Interviewer: What is the target, and where does the binder sit?

Designer: It is a class I glutamine amidotransferase from Thermaceae, possibly just one domain. A 75-residue minibinder lays two helices across a patch of its strands and loops.

Interviewer: The target sequence is: MKLAVLVCDEPPPGLSGIAGDYPAMFERLLGQALTPFDVRAGQYPAQVEDFQGYLITGSRASVYDPLPWIPPLEDFVRAVAASPSKLVGICFGHQMIGQALGGRVERWPLGWGVGIHRFSVYRRAPWMEPFLEEFRLILSCQDQITELPPGAVVLGGSAFSPHALIQIGPNVLGMQPHPEFPKAFAEALLEQRRHLVGEERYAEARASLALEPSAKEVAGWIRNFLATGPS

The starting binder is: SDPEDVAAQQMIVNELEEPMWKNLRELEAALASGAPDDVIQELKRQARAFIRVAKRMKRPQFNEVIRQQEEAIAQ

Modelled complex:
């Protein structure tokens, strides 16, 4: 399967030595090579059809920031959504899908999502093999989709992230948490943000790192979703 | 939505309600004390974000907190 990754950021200074860059994290998660396009630099494939699937990385940017690379990315998301190609957005990429397709993204009133969180599956999809009623993944976010785009189905979430796992039509999947972050990267990122997240939230997030992420199971879900034929 | 969706979302409704009441109490206190406008507007923005999420769930459990949040926002 020919897959691209739309690169929306790089790891913060000093952290790239832990797990490489975001394309490398996704390649390890999915067990295959990805063709990177740095959308911040205006890099895109010539045609949407050049790839069977696209991943969108996280970013320290917010989708509502007035950055010149965001509107072209919104246009590209709409083009992929209207095509046979698959689209999977993670964190910022999840929010970019939400905003581009007619939803709303906002700074979340509950504050920083950090550490390993538990999510319930509200609705089973065929690509959720193996099935889990509950899954655990790393959050690293300040923003959430608060208003879903038309046609979105919420497949899973939590009280902190009610819209954490969404599907739009047969070919668009979004998730707020990071299946691609190893624990060591999440820990280092949390340490850098300690003063921003506050001591109570930091202590809770640090304690949560004793949990094991459901990364292998969710990687399987993403591979199955990407491998599903046109529906 | 199907019954499984409803049951799972009910658990999240139970956990989301308390933060909504907390936000309401903070907004009411800020209005009563005459807090700076930027503080009041941020608390109103937070209330609106909660309301958007909660209204999608269409649960009677949220009705009273939403009603009171909307009333406070209007002040």
């Amino acid at each position: 399967m020919k897959l691209a990754v739309l690169v929306c950021d790089e790891p913060p200074p000093g952290l790239s030595g832990i797990a490489g860059d975001y394309p490398a994290m996704f390649e390890r998660l999915l067990g295959q090579a990805l063709t990177p396009f740095d959308v911040r630099a205006g890099q895109y494939p010539a045609q949407v059809e050049d790839f069977q699937g696209y991943l969108i990385t996280g970013s320290r940017a917010s989708v509502y920031d007035p950055l010149p690379w965001i509107p072209p990315l919104e246009d590209f998301v709409r083009a992929v959504a209207a095509s046979p190609s698959k689209l999977v957005g993670i964190c910022f990429g999840h929010q970019m899908i939400g905003q581009a397709l007619g939803g709303r993204v906002e700074r979340w009133p509950l504050g920083w999502g950090v550490g390993i969180h538990r999510f319930s599956v509200y609705r089973r999809a065929p690509w959720m093999e193996p099935f889990l009623e509950e899954f655990r993944l790393i959050l690293s976010c300040q923003d959430q989709i608060t208003e879903l785009p038309p046609g979105a189905v919420v497949l899973g979430g939590s009280a902190f992230s009610p819209h954490a796992l969404i599907q739009i039509g047969p070919n668009v999947l979004g998730m707020q948490p990071h299946p691609e972050f190893p624990k060591a990267f999440a820990e280092a990122l949390l340490e850098q943000r300690r003063h921003l997240v506050g001591e109570e939230r930091y202590a809770e997030a640090r304690a949560s790192l004793a949990l094991e992420p459901s990364a292998k199971e969710v990687a399987g879900w993403i591979r199955n979703f990407l491998a599903t034929g046109p529906s | 939505s199907d019954p499984e969706d409803v049951a799972a979302q009910q658990m999240i409704v139970n956990e989301l309600e308390e933060p909504m009441w907390k936000n309401l109490r903070e907004l009411e206190a800020a209005l009563a004390s005459g807090a700076p406008d930027d503080v009041i507007q941020e608390l109103k923005r937070q209330a609106r974000a909660f309301i958007r999420v909660a209204k999608r769930m269409k649960r009677p459990q949220f009705n009273e907190v939403i009603r009171q949040q909307e009333e406070a926002i209007a002040q």

How should we read the results?

Designer: Every structure and effect on binding is a computational prediction, not a measurement. Mutations are in the binder, and residues numbered above 100 belong to the target. Each round is compared with the parent sequence, the best design so far.

Interviewer: Asp5, in the first helix, rests on the target's Tyr122 and shares a backbone hydrogen bond with it. Does Asp5Val strengthen the binder's hold?

Designer: Yes, predicted binding strengthens, and Val5 is kept. It still touches Tyr122, without the hydrogen bond. A nonpolar side chain probably suits that ring better than a charged one.

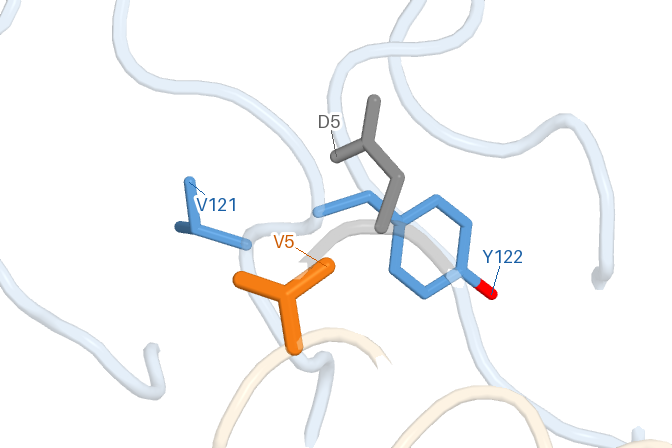
Asp5Val beside target Val121 and Tyr122, with the old binder laid onto the new pose (old side chain gray, new orange, target residues blue). Dashes in these pictures mark polar contacts in a single prediction; the text goes by what most predictions agree on, which may be fewer bonds.

Interviewer: Glu4 lies near the like-charged Glu133. Arg52, in the second helix, forms a salt bridge with Glu106 and leans on Arg104 despite their shared charge. Is Glu4Ile with Arg52Val better, worse or equivalent?

Designer: A far worse binder, by prediction, so both are dropped. The variant cannot be placed reliably on the target. Losing the salt bridge is a plausible cause, though neither mutation is tested alone.

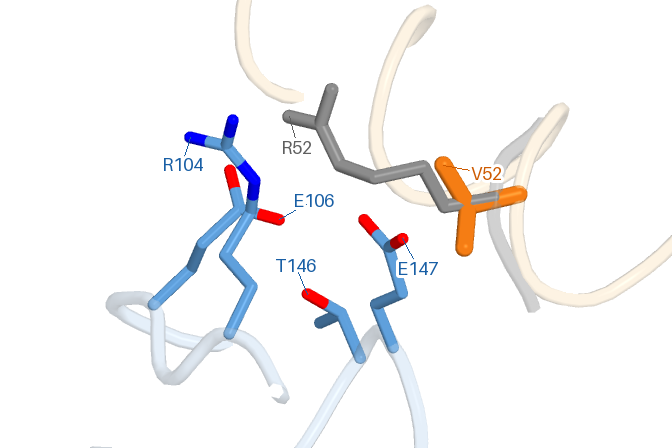
Arg52Val laid onto the earlier pose, near target Arg104, Glu106, Thr146 and Glu147.

Interviewer: Val53 nestles among Trp108, Thr146, Pro162 and His163. What happens to binding with Val53Thr?

Designer: It likely stays put, and Val53 remains. The binder sits differently, however, with Thr53 touching and hydrogen bonding to Glu106. That polar contact may offset the lost packing.

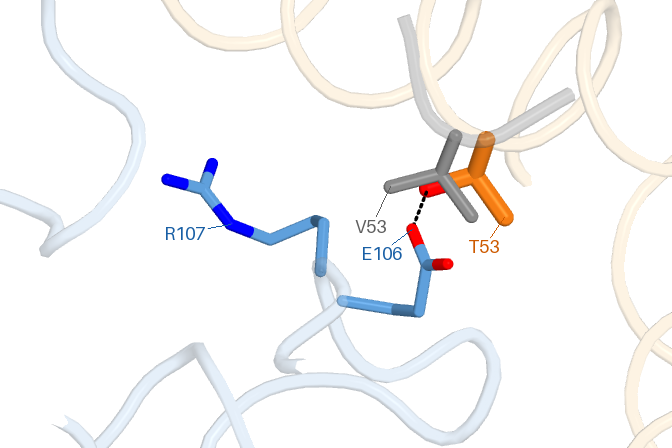
Val53Thr near target Glu106 and Arg107, with the old binder laid onto the new pose.

Interviewer: Back to Arg52, the partner of Glu106. Does Arg52Asp tighten the hold?

Designer: No, predicted binding gets far weaker, so Arg52 stays. No dependable pose emerges. Aspartate might suit Arg104, but it would repel Glu106, which suggests that the salt bridge matters more than relieving repulsion between the arginines.

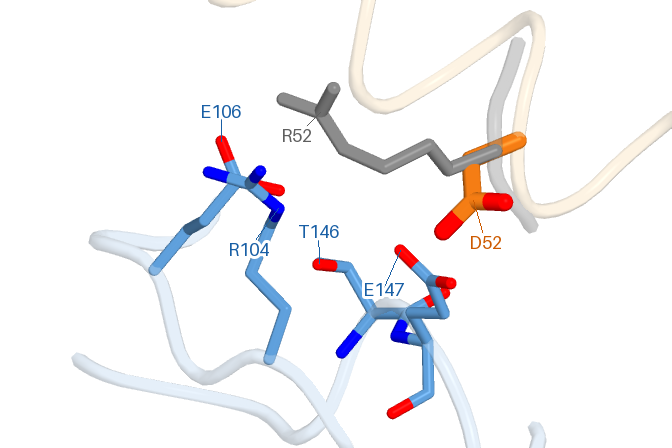
Arg52Asp laid onto the earlier pose, near target Arg104, Glu106, Thr146 and Glu147.

Interviewer: Further along the second helix, Arg56 touches Leu148, while Met57 has no consistent partner. How do you rate Arg56Ser with Met57Phe?

Designer: A far better binder, as modelled, and both join the parent sequence. Ser56 hydrogen bonds to His163, and Phe57 lies against Tyr122 and Pro162. A small polar group and a broad ring may fit this surface more closely, but the credit cannot be divided.

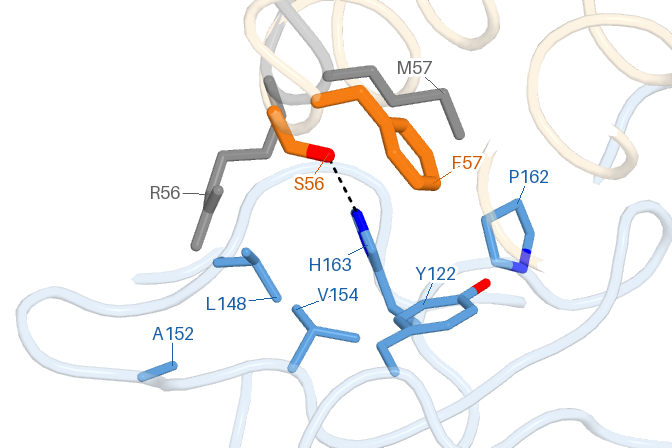
Arg56Ser and Met57Phe with target Tyr122, Leu148, Pro162 and His163.

Interviewer: Met11, in the first helix, makes no lasting contact with the target. What happens with Met11Pro?

Designer: Binding likely goes up, and Pro11 is carried forward. It has no regular partner either, but Val5 gains contact with Arg123, Ala8 meets Tyr122, and Glu4 is no longer near Glu133. Proline tends to bend or break helices, so it may act by repositioning this stretch.

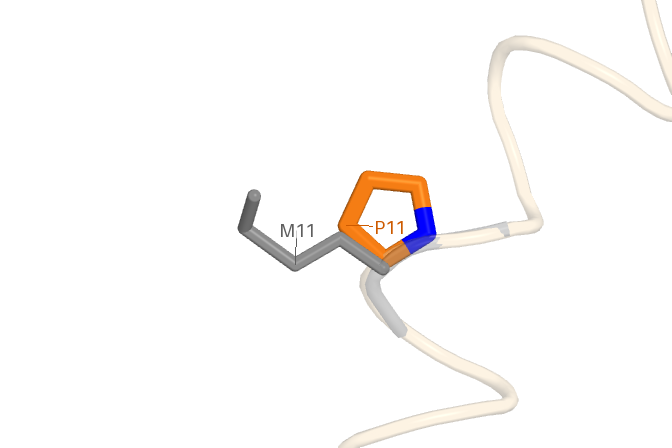
Met11Pro, with no target residue close enough to draw.

Interviewer: Phe50 covers Trp108, Pro109 and Leu110, and Phe57 now rests on Pro162. Does Phe50Met with Phe57Leu strengthen binding?

Designer: No, it is predicted to weaken, so both phenylalanines stay. Met50 reaches only Pro109, and Leu57 makes no persistent contact. The rings probably cover these loops better, though either mutation could account for the loss.

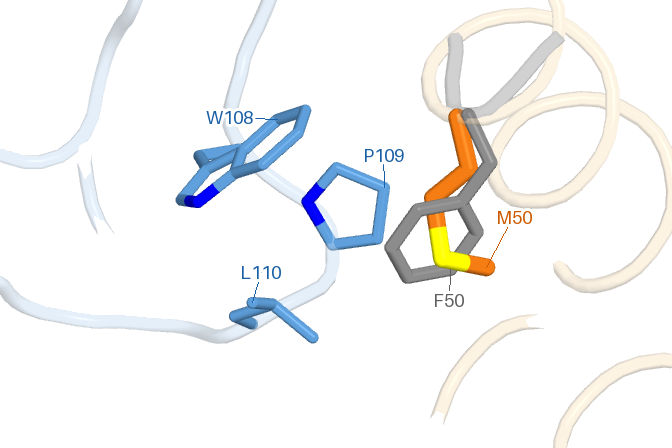
Phe50Met beside target Trp108, Pro109 and Leu110.

Interviewer: Arg45, in the second helix, hydrogen bonds to the backbone of Arg107. Is Arg45Tyr better, worse or equivalent?

Designer: Equivalent in the predictions, and it is not adopted. Tyrosine also bonds to that backbone and adds packing against Arg107, which apparently contributes little.

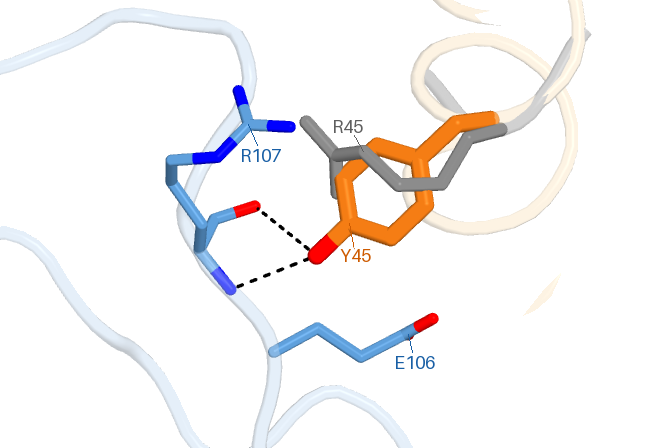
Arg45Tyr beside target Glu106 and Arg107.

Interviewer: Gln9, in the first helix, lies against Tyr122. What does Gln9Ile do to binding?

Designer: It likely holds level, so Gln9 remains. Ile9 touches the same ring, while Phe57 gains contact with Tyr122 and Val5 loses it. Those shifts may cancel out.

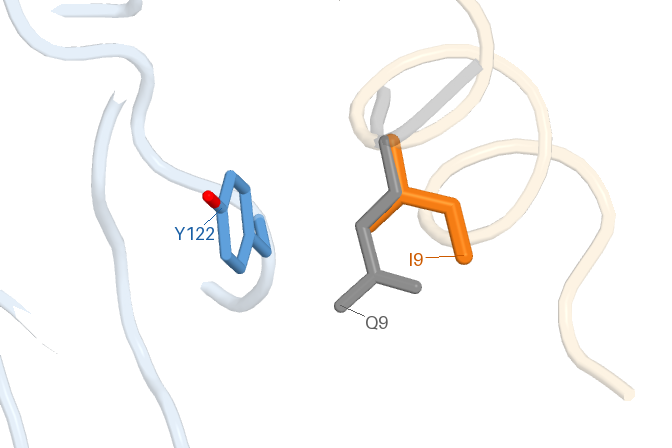
Gln9Ile beside target Tyr122.

Interviewer: Take Arg45 and its bond to the Arg107 backbone again. Does Arg45Asn improve the grip?

Designer: No, computed binding stays roughly where it was, and the parent sequence stands. Asn45 loses the bond and only grazes Glu106, so that bond seems dispensable.

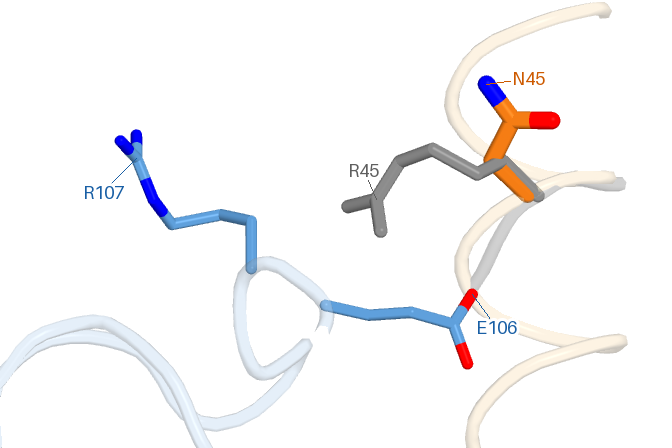
Arg45Asn beside target Glu106 and Arg107.

Interviewer: Val5 touches Tyr122 and Arg123, and Ala8 touches Tyr122. How do you evaluate Val5Ile with Ala8Arg?

Designer: Equivalent, as modelled, so neither is kept. Those contacts persist, and Arg8 adds a salt bridge to Glu133. Pairing charges costs them some contact with water, which may cancel the gain.

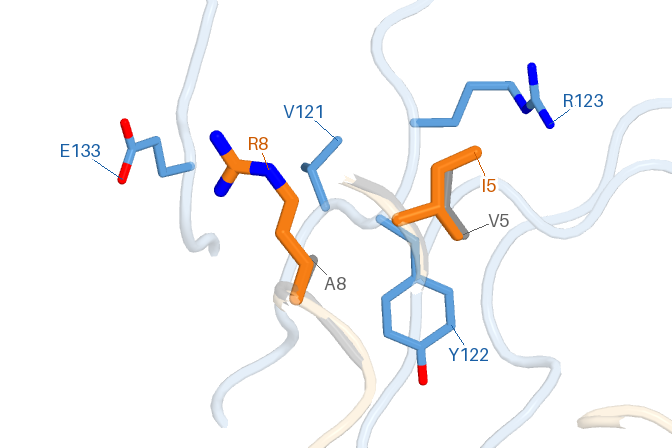
Val5Ile and Ala8Arg with target Val121, Tyr122, Arg123 and Glu133.

Interviewer: Gln46, in the second helix, sits against Pro109. What happens with Gln46Tyr?

Designer: Binding likely changes little, and Gln46 stays. Tyrosine also meets Pro109, while the binder's Ile12 loses touch with Ala159. The larger side chain finds no new partner, which may be why it adds nothing.

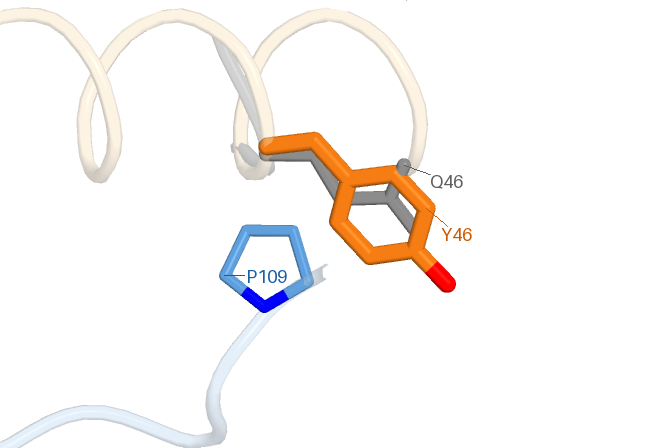
Gln46Tyr beside target Pro109.

Interviewer: Ala49 also touches Pro109, and Ser56 hydrogen bonds to His163. Does Ala49Arg with Ser56Thr strengthen the hold?

Designer: No, it is expected to be far weaker, and both are discarded. The pose changes: Arg49 hydrogen bonds to the Arg107 backbone, and Thr56 sits among Trp108, Thr146, Pro162 and His163, where the parent sequence places Val53. Arginine may be too bulky beside Pro109, but its effect is not isolated.

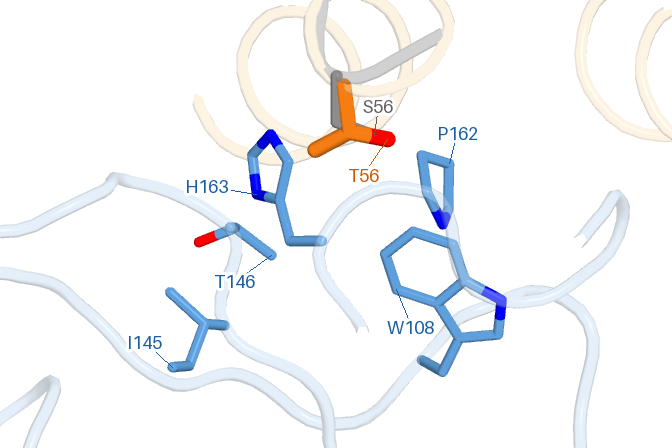
Ser56Thr near target Trp108, Thr146, Pro162 and His163, with the old binder laid onto the new pose.

Interviewer: Asp2, in the binder's opening loop, just brushes Arg123. Is Asp2Glu better, worse or equivalent?

Designer: Equivalent, by prediction, so Asp2 remains. The longer glutamate forms a salt bridge with Arg123, but the chain end may be too mobile for that to count.

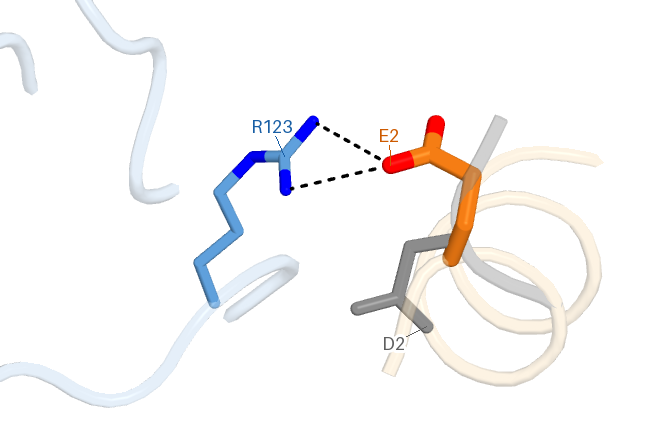
Asp2Glu beside target Arg123.

Interviewer: Gln46 meets Pro109, and Phe50 spans Trp108 through Leu110. What happens when Gln46Asn comes with Phe50Glu?

Designer: Binding likely goes down, and neither is kept. Both new residues touch only Pro109. The binder's Arg45 loses its bond to Arg107, while its Leu16 gains contact with Pro162. Putting a charge on a nonpolar patch probably hurts, though Asn46 may contribute.

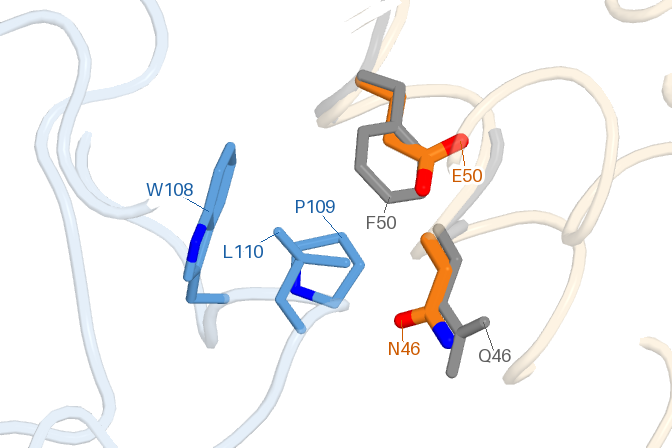
Gln46Asn and Phe50Glu with target Trp108, Pro109 and Leu110.

Interviewer: Which design comes out best overall?

Designer: The one carrying Asp5Val, Met11Pro, Arg56Ser and Met57Phe. Its interface is confidently modelled, and it is predicted to bind far better than the start.

Its sequence is: SDPEVVAAQQPIVNELEEPMWKNLRELEAALASGAPDDVIQELKRQARAFIRVAKSFKRPQFNEVIRQQEEAIAQ

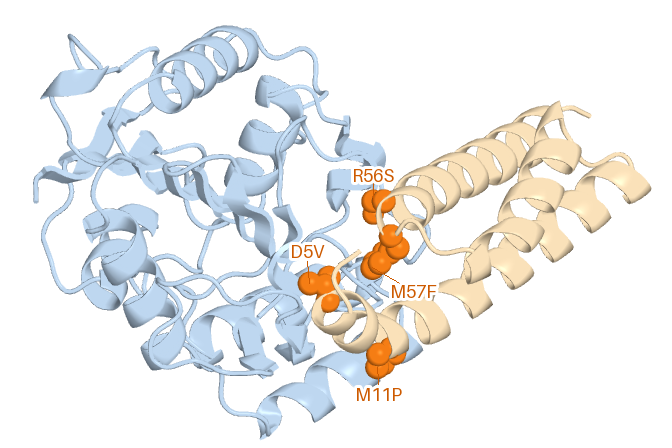
The whole final complex, with the target pale blue, the binder pale orange and side chains that differ from the start as orange spheres.

Interviewer: What does this target want from a binder?

Designer: On the second helix, the predictions favor arginine at 52 for the target's Glu106, and an aromatic ring at 50 across Trp108, Pro109 and Leu110. They favor serine at 56 together with phenylalanine at 57, facing His163 and Pro162. Val53 fills the space between, although threonine does about as well in another pose.

On the first helix, they favor a nonpolar residue at 5 against Tyr122, and proline at 11, probably for its effect on shape. Positions 2, 8, 9, 45 and 46 tolerate the mutations tried, and extra salt bridges at the edge bring no predicted gain. The predictions argue against an acid at 52 and, on the evidence of paired mutations only, against giving up the rings at 50 and 57 or enlarging 49 and 56 together.